The target is an FMN-binding protein from Lachnospiraceae, possibly a single domain of it.

Target sequence: MYQDGEYTAIAVCEPDEDEDFTAYQLSVTVTIENDKIVALSNITGDGDSQNVSYIRRASEGTSKIKGVSAQILETGTLENIDTVSRATCSSKAILEACRNALDAAKVTQ

Starting nanobody binder, numbered sequentially along its chain: QVQLQESGGGLVQAGGSLRLSCAVSGISVSDLTLYWYRQAPGKQRELVAIITKSGITVYADSAKGRFTISRDNTKNTVYLQMDNLKPEDTAVYYCNARDEKDSYWGQGTQVTVSS

Structure prediction before any mutation:
Amino acid sequence: MYQDGEYTAIAVCEPDEDEDFTAYQLSVTVTIENDKIVALSNITGDGDSQNVSYIRRASEGTSKIKGVSAQILETGTLENIDTVSRATCSSKAILEACRNALDAAKVTQ
Amino acid sequence: QVQLQESGGGLVQAGGSLRLSCAVSGISVSDLTLYWYRQAPGKQRELVAIITKSGITVYADSAKGRFTISRDNTKNTVYLQMDNLKPEDTAVYYCNARDEKDSYWGQGTQVTVSS
Repeated sequence: MYQDGEYTAIAVCEPDEDEDFTAYQLSVTVTIENDKIVALSNITGDGDSQNVSYIRRASEGTSKIKGVSAQILETGTLENIDTVSRATCSSKAILEACRNALDAAKVTQ
Repeated sequence: QVQLQESGGGLVQAGGSLRLSCAVSGISVSDLTLYWYRQAPGKQRELVAIITKSGITVYADSAKGRFTISRDNTKNTVYLQMDNLKPEDTAVYYCNARDEKDSYWGQGTQVTVSS
């Protein structure tokens, strides 16, 4: 189970073999209440304008595609989250940063 | 069975350095993403450093420029080099390893930085 609070965590967005961008650090602040994610904030990368655009697409989605932030907040968990097309790496990095925040929040029994 | 064991903590004066080690058994560190977390007294645990399977390293803002995560696949060991230590770095430091299915934690090592 998780301790309630705000957790800032990082992850790496790495290109796969088909991608030609430089890996970058992604940060997210995750608010946890009663074992659920209730807010995501400060989803930021390395400041590169192209990466800013990918991160925004991944987190917010488009008019036709639900972003990962809305998907996560719908259930408060990281289960069954679809990556956003044309921002798959940023989608995965946001999810990984959220998982790293949950791991920081885990109560050891 | 996978086990992680941290060592190298201790008491150090501000401005000093320490190198933490995390010995891993039961699985190769080359197959894992490896993490250092820390928890100061009365504070929430926080992630400070990541090294990916491919060797890319990233750091929390509090650690950038002062901490270096590395690994030695021959020794199956992960390190955290901590330089220019500050009293705010006083915490229990935890090694964490993750593959696709499982997360593995060490027991922690105490670092105390005196002014």

Every structure and binding outcome here is predicted by computation, not measured.

Problem: The binder's Ile56, in CDR2, rests against target Val12 and Glu14. Does I56L cost any predicted binding?

Solution: Yes, a great deal. Leucine touches the same residues, so the contacts do not explain the loss. The starting design remains the running best.

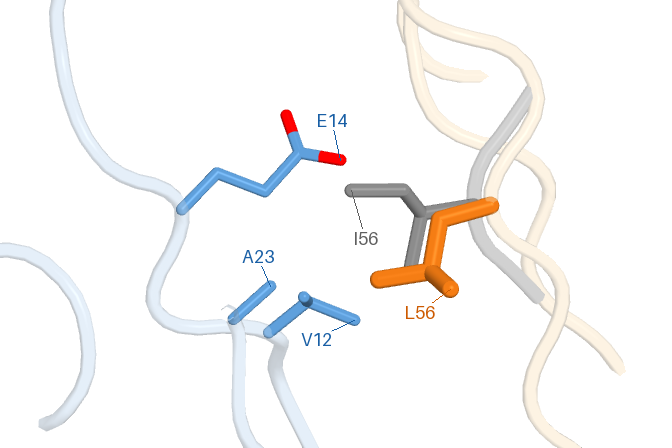
I56L near target Val12, Glu14 and Ala23, with the old side chain gray, the new one orange and target residues blue. Each close-up shows one of several predicted models, with close polar atoms joined by dashes; only those that persist from model to model count as bonds in the text.

Problem: The binder's Val58, in CDR2, lies against Ile10, Val12 and Gln25 on the target's strands. Is predicted binding enhanced by V58L?

Solution: No, it is greatly diminished. The model finds no reliable placement for the binder, perhaps because leucine is too large here. Val58 stays.

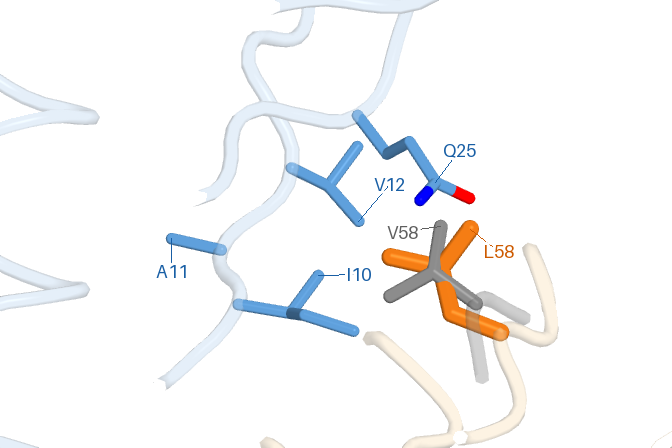
V58L with target Ile10, Ala11, Val12 and Gln25.

Problem: The binder's Tyr59, in CDR2, hydrogen-bonds through its backbone to target Gln25. How does Y59D affect the modelled bound state?

Solution: It is strongly destabilised. Aspartate makes no lasting contact, and binder Tyr37, Leu47 and Val58 lose touch with target Asp103, Asn100 and Gln25, respectively. The tyrosine ring, which is retained, may hold this backbone in position.

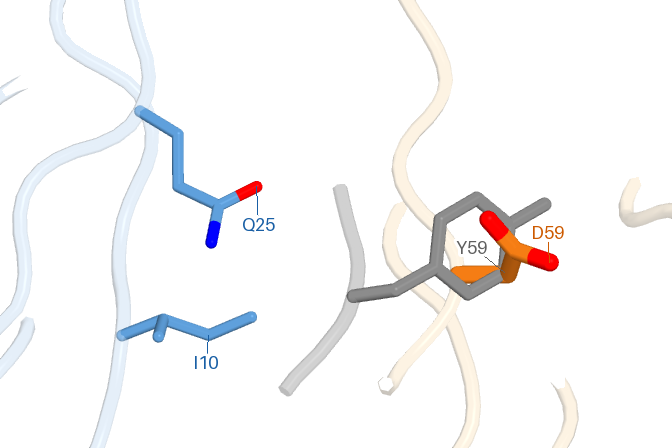
Y59D with target Ile10 and Gln25.

Problem: Does V58S, replacing the binder valine that meets target Ile10, Val12 and Gln25, cost any predicted binding?

Solution: No, it holds about level. Serine hydrogen-bonds to Gln25, and binder Ile50 gains contact with target Ala11, plausibly offsetting the lost nonpolar contact. The running best is unchanged.

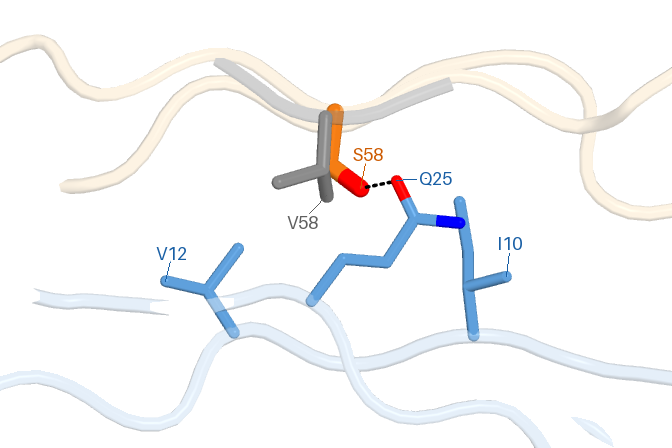
V58S with target Ile10, Val12 and Gln25.

Problem: The binder's Tyr35, in CDR1, hydrogen-bonds to Glu96 and leans on Asn100 in the target's helix. Is predicted binding enhanced by Y35V?

Solution: No, it is diminished. Valine has no persistent contact, and binder Tyr37 loses touch with target Asp103. A short, nonpolar side chain probably cannot engage this polar surface, and Tyr35 stays.

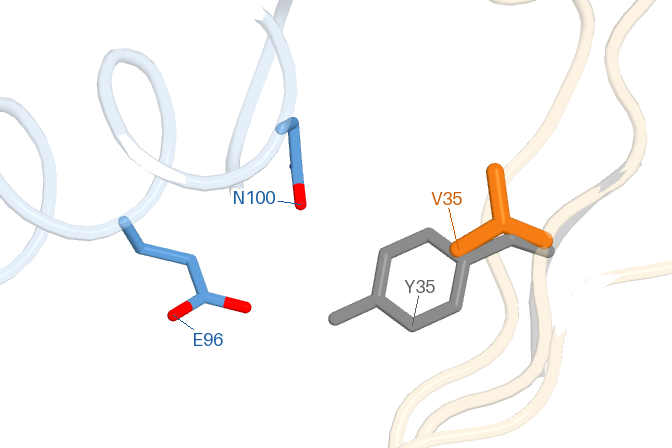
Y35V with target Glu96 and Asn100.

Problem: What does Y59L do to the modelled bound state, given binder Tyr59's backbone hydrogen bond to target Gln25?

Solution: It destabilises it severely and is dropped. Leucine only grazes target Ile10, the Gln25 bond disappears, and binder Thr52 no longer rests on target Glu14. Being hydrophobic is apparently not enough to replace the ring.

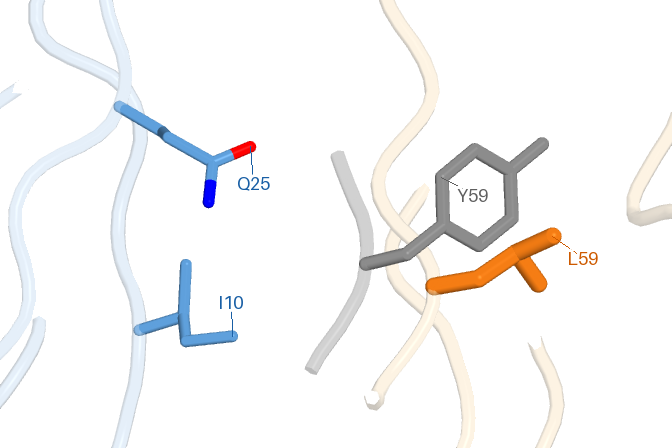
Y59L with target Ile10 and Gln25.

Problem: Does Y35E, replacing the binder tyrosine that engages target Glu96 and Asn100, cost any predicted binding?

Solution: Yes, much is lost, and no dependable bound arrangement emerges. A negative charge beside Glu96 would likely be repelled. The starting design stands.

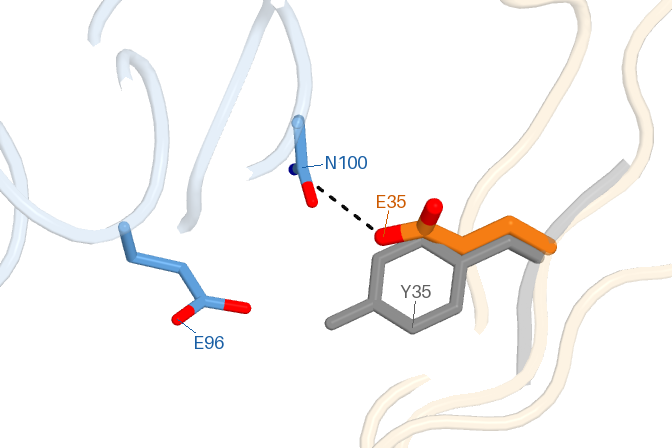
Y35E with target Glu96 and Asn100.

Problem: In the binder's CDR2, Ile50 touches target Ile10, while Thr52 touches target Val12 and Glu14 and hydrogen-bonds to the latter. Is predicted binding enhanced by I50V+T52P?

Solution: No, it falls sharply, and the binder's placement becomes uncertain. Proline lacks threonine's hydroxyl and constrains the backbone, but this step cannot separate the mutations. Neither is kept.

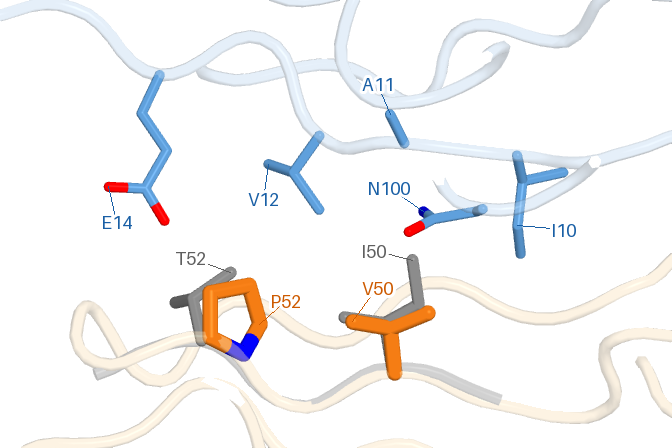
I50V+T52P laid onto the earlier design's pose, with target Ile10, Ala11, Val12, Glu14 and Asn100.

Problem: How would you characterise the modelled impact of V58I, at the binder position facing target Ile10, Val12 and Gln25?

Solution: The bound state is strongly destabilised, with no trustworthy docking. Isoleucine keeps valine's branching and adds just one carbon, which suggests there is very little spare room. Valine stays.

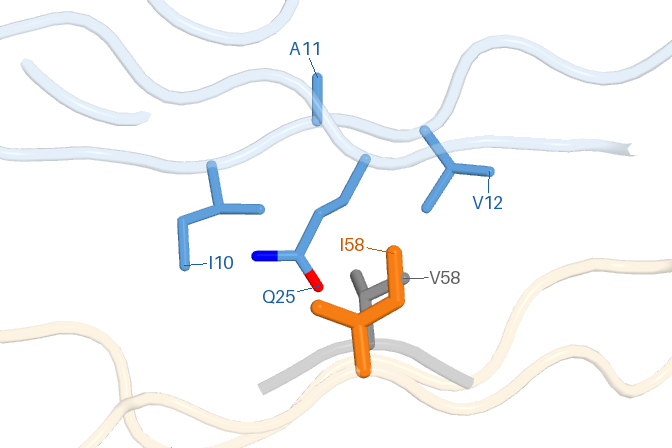
V58I with target Ile10, Ala11, Val12 and Gln25.

Problem: Does Y35H cost any predicted binding, given binder Tyr35's hydrogen bond to target Glu96 and contact with target Asn100?

Solution: No, it gains binding and becomes the running best. Histidine hydrogen-bonds to Asn100 instead. Further hydrogen bonds form from binder Gln44 to the target's Glu6 backbone and from binder Ser103 to target Asp103. A compact polar ring may let the binder settle better while avoiding glutamate's charge.

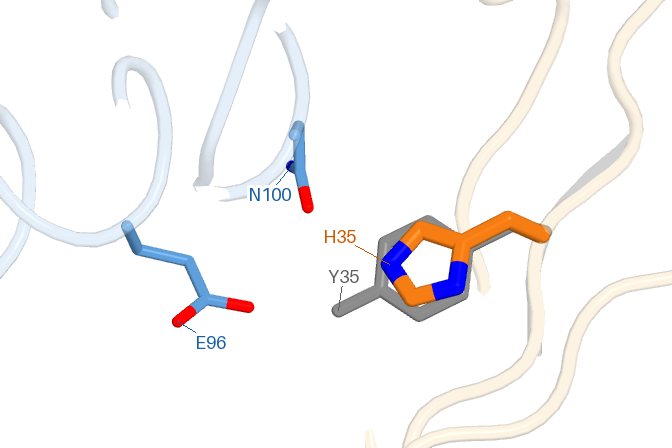
Y35H with target Glu96 and Asn100.

Problem: The binder's Arg98, in CDR3, forms salt bridges with target Glu96 and Asp103 and hydrogen-bonds to target Asn100, but also presses against the target's positively charged Arg99. Is predicted binding enhanced by R98K?

Solution: Yes, enhanced, and Lys98 joins His35 in the running best. Lysine gives up Glu96 but keeps the Asp103 salt bridge and Asn100 bond. It still touches Arg99 without bringing the like charges so close, and binder Asp102 gains a backbone hydrogen bond to that arginine. Reduced repulsion is a likely reason.

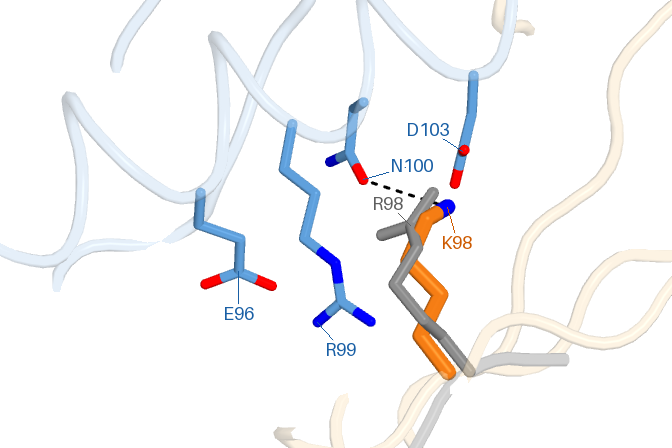
R98K with target Glu96, Arg99, Asn100 and Asp103.

Problem: Binder Val58 meets target Ile10, Val12 and Gln25, and binder Asp99, in CDR3, makes a backbone hydrogen bond to target Arg99. How does V58Q+D99Q affect the modelled bound state?

Solution: It is greatly destabilised, and both mutations are discarded. Gln58 loses Ile10, Gln99 has no stable contact, and binder Tyr59 loses its bond to Gln25. Binder Gln44 swaps its hydrogen bond from target Glu6 to Tyr7. Extra bulk at 58 or lost charge at 99 could be responsible.

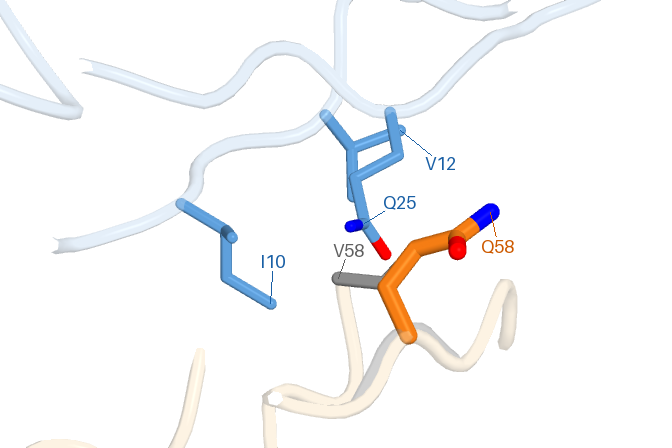
V58Q with target Ile10, Val12 and Gln25.

Problem: Does V58K, in place of the binder valine against target Ile10, Val12 and Gln25, cost any predicted binding?

Solution: Yes, heavily, so it is not kept. Lysine touches Val12 and Gln25 but misses Ile10. Binder Ile56 loses target Val12, and binder Tyr37 and Arg45 lose their contacts with target Asp103. The long side chain seems to shift the whole interface.

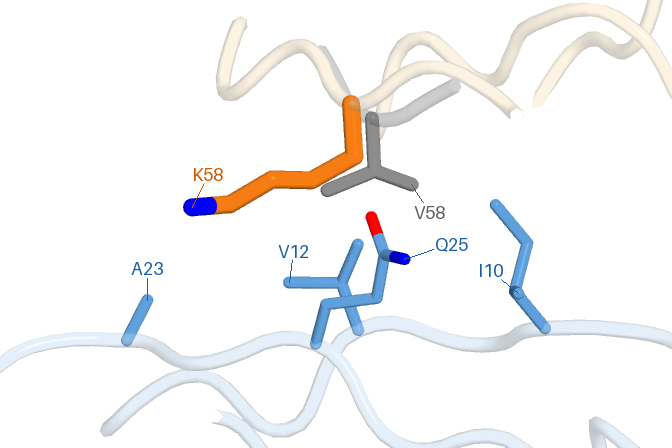
V58K with target Ile10, Val12, Ala23 and Gln25.

Problem: Binder Ile50 rests on target Ile10, and the backbone of binder Asp99 bonds to target Arg99. Is predicted binding enhanced by I50Q+D99Y?

Solution: No, it is much diminished, and the pair is dropped. Gln50 trades Ile10 for hydrogen bonds to target Glu96 and Asn100, while Tyr99 finds no lasting partner. Binder Tyr59 and Asp102 lose their backbone bonds to target Gln25 and Arg99, respectively. The new bonds apparently do not compensate, though either mutation could be at fault.

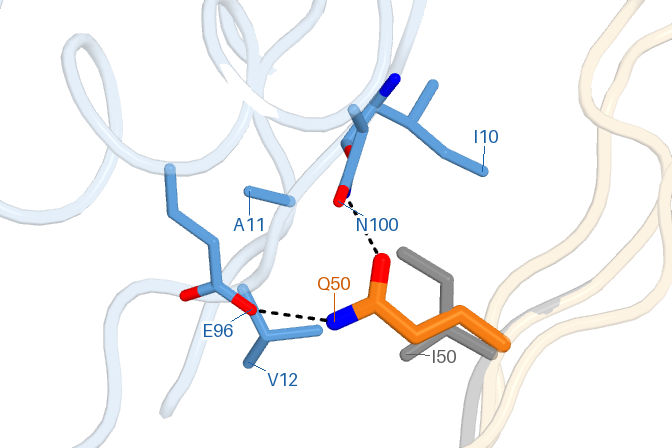
I50Q with target Ile10, Ala11, Val12, Glu96 and Asn100.

Problem: The binder's Ser103, in CDR3, hydrogen-bonds to the target's Asp103. What is the modelled impact of S103T on the bound state?

Solution: It is essentially unaltered. Threonine bonds to target Arg99 instead, seemingly an even exchange for the hydroxyl. The running best keeps serine.

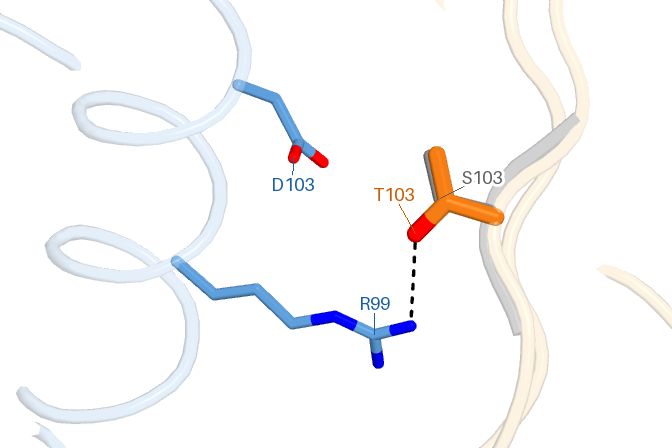
S103T with target Arg99 and Asp103.

Problem: With His35 and Lys98 now in the binder, does Y59L cost any predicted binding at the position whose backbone bonds to target Gln25?

Solution: Yes, binding is lost, though less severely than before. Leucine again just brushes target Ile10 and loses the Gln25 bond, consistent with a supporting role for the ring. Tyr59 stays.

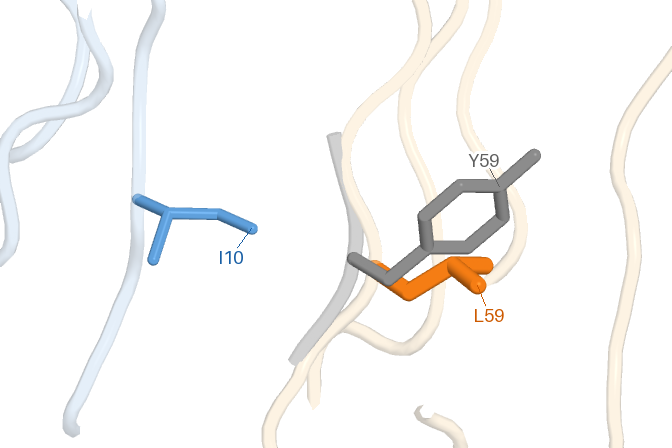
Y59L with target Ile10.

Problem: Is predicted binding enhanced by I50V alone, shortening the binder side chain that touches target Ile10?

Solution: No, it is about the same, and Ile50 stays. Valine preserves the nonpolar contact with Ile10. This points to proline as the likelier cause of the I50V+T52P loss, although that pair was tried on the starting design.

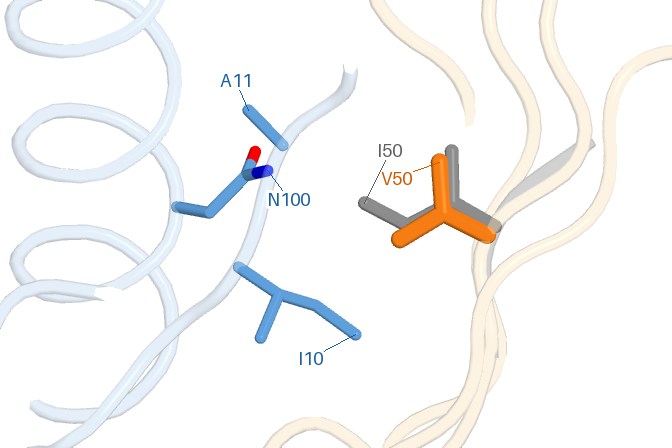
I50V with target Ile10, Ala11 and Asn100.

Problem: In the binder's CDR3, Asn96 lightly touches target Asp103, and Asp99 bonds through its backbone to target Arg99. How does N96F+D99N affect the modelled bound state?

Solution: It is badly destabilised, with no credible placement, and neither mutation is kept. Phenylalanine may crowd the helix, or removing the charge may disturb CDR3. Every pair that replaces Asp99 has fared poorly, but none isolates its role.

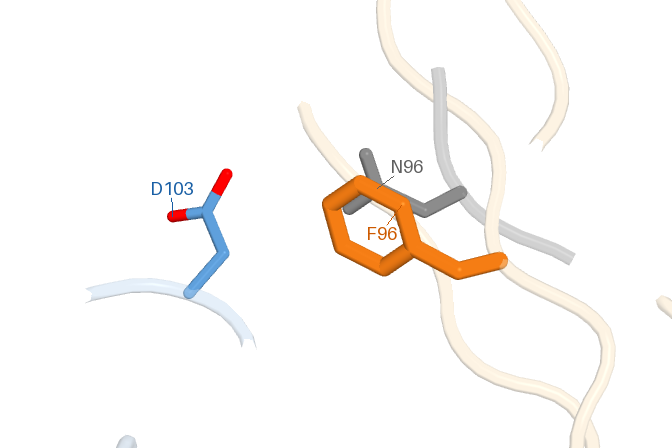
N96F with target Asp103.

Problem: Binder Val58 contacts target Ile10, Val12 and Gln25, and binder Ser103 hydrogen-bonds to target Asp103. Does V58A+S103T cost any predicted binding?

Solution: No, it gains binding and becomes the running best. Ala58 touches only Gln25, Thr103 bonds to target Arg99, and binder Ile56 now reaches target Ala23. Since S103T alone made little difference, the gain probably comes from V58A, alone or together with threonine. A smaller side chain may let CDR2 settle closer, although serine at 58 only matched valine.

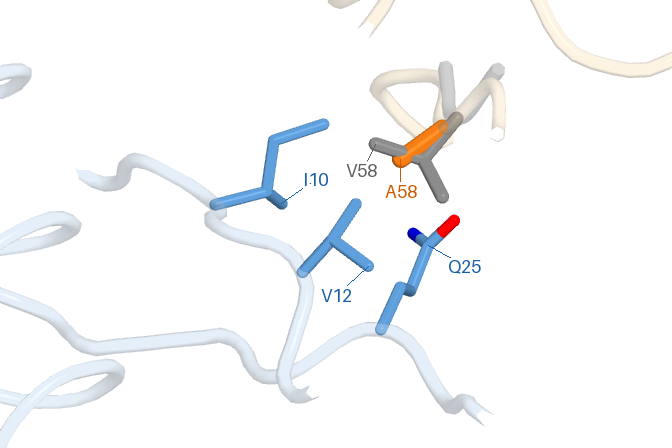
V58A with target Ile10, Val12 and Gln25.

The best design overall carries Y35H+V58A+R98K+S103T. It is predicted to bind far better than the starting design, with a confidently modelled interface.

Final sequence: QVQLQESGGGLVQAGGSLRLSCAVSGISVSDLTLHWYRQAPGKQRELVAIITKSGITAYADSAKGRFTISRDNTKNTVYLQMDNLKPEDTAVYYCNAKDEKDTYWGQGTQVTVSS

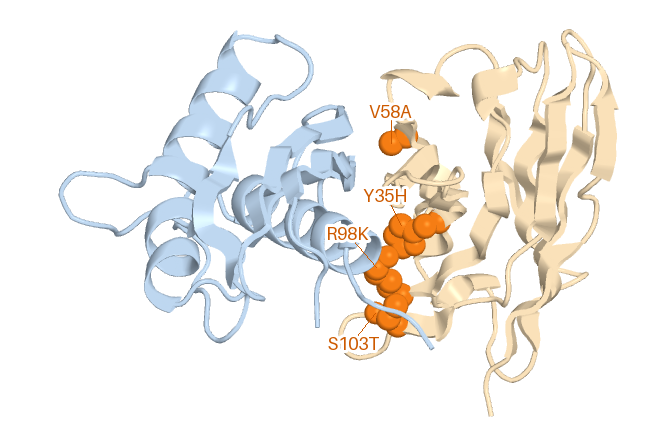
The whole final complex, with the target pale blue, the binder pale orange and side chains that differ from the start as orange spheres.

Against the target's strands and neighbouring loops, the predictions favor a close-fitting CDR2. Binder position 50 suits isoleucine or valine against target Ile10, and 56 prefers isoleucine to leucine over target Val12 and Glu14. Binder Thr52 and Ser54 offer hydroxyls to Glu14, and proline at 52 is suspect. Position 58 does best with a small residue such as alanine, and every variant larger than valine fares badly. Position 59 favors tyrosine over aspartate or leucine, even though its bond to target Gln25 comes from the backbone.

Along the target's helix, the predictions favor polar groups and carefully placed charge. Binder position 35 prefers histidine, although its bond to target Asn100 is not a firm feature of the final model; valine and especially glutamate are to be avoided. Lysine at 98 pairs with target Asp103 while keeping its charge clear of target Arg99. That arginine bonds to binder Thr103, for which serine can also serve, and to the backbones of binder Asp102 and Asp99, the latter best left alone on present evidence.

The binder's framework carries the rest. Tyr37, Leu47 and Trp105 lie against the helix, Arg45 bonds to the target backbone at Asp103, Ala104 and Lys106, and Gln44 meets target Glu6 and Tyr7. These positions were never varied, so the predictions favor keeping their contacts without showing whether other side chains could do better.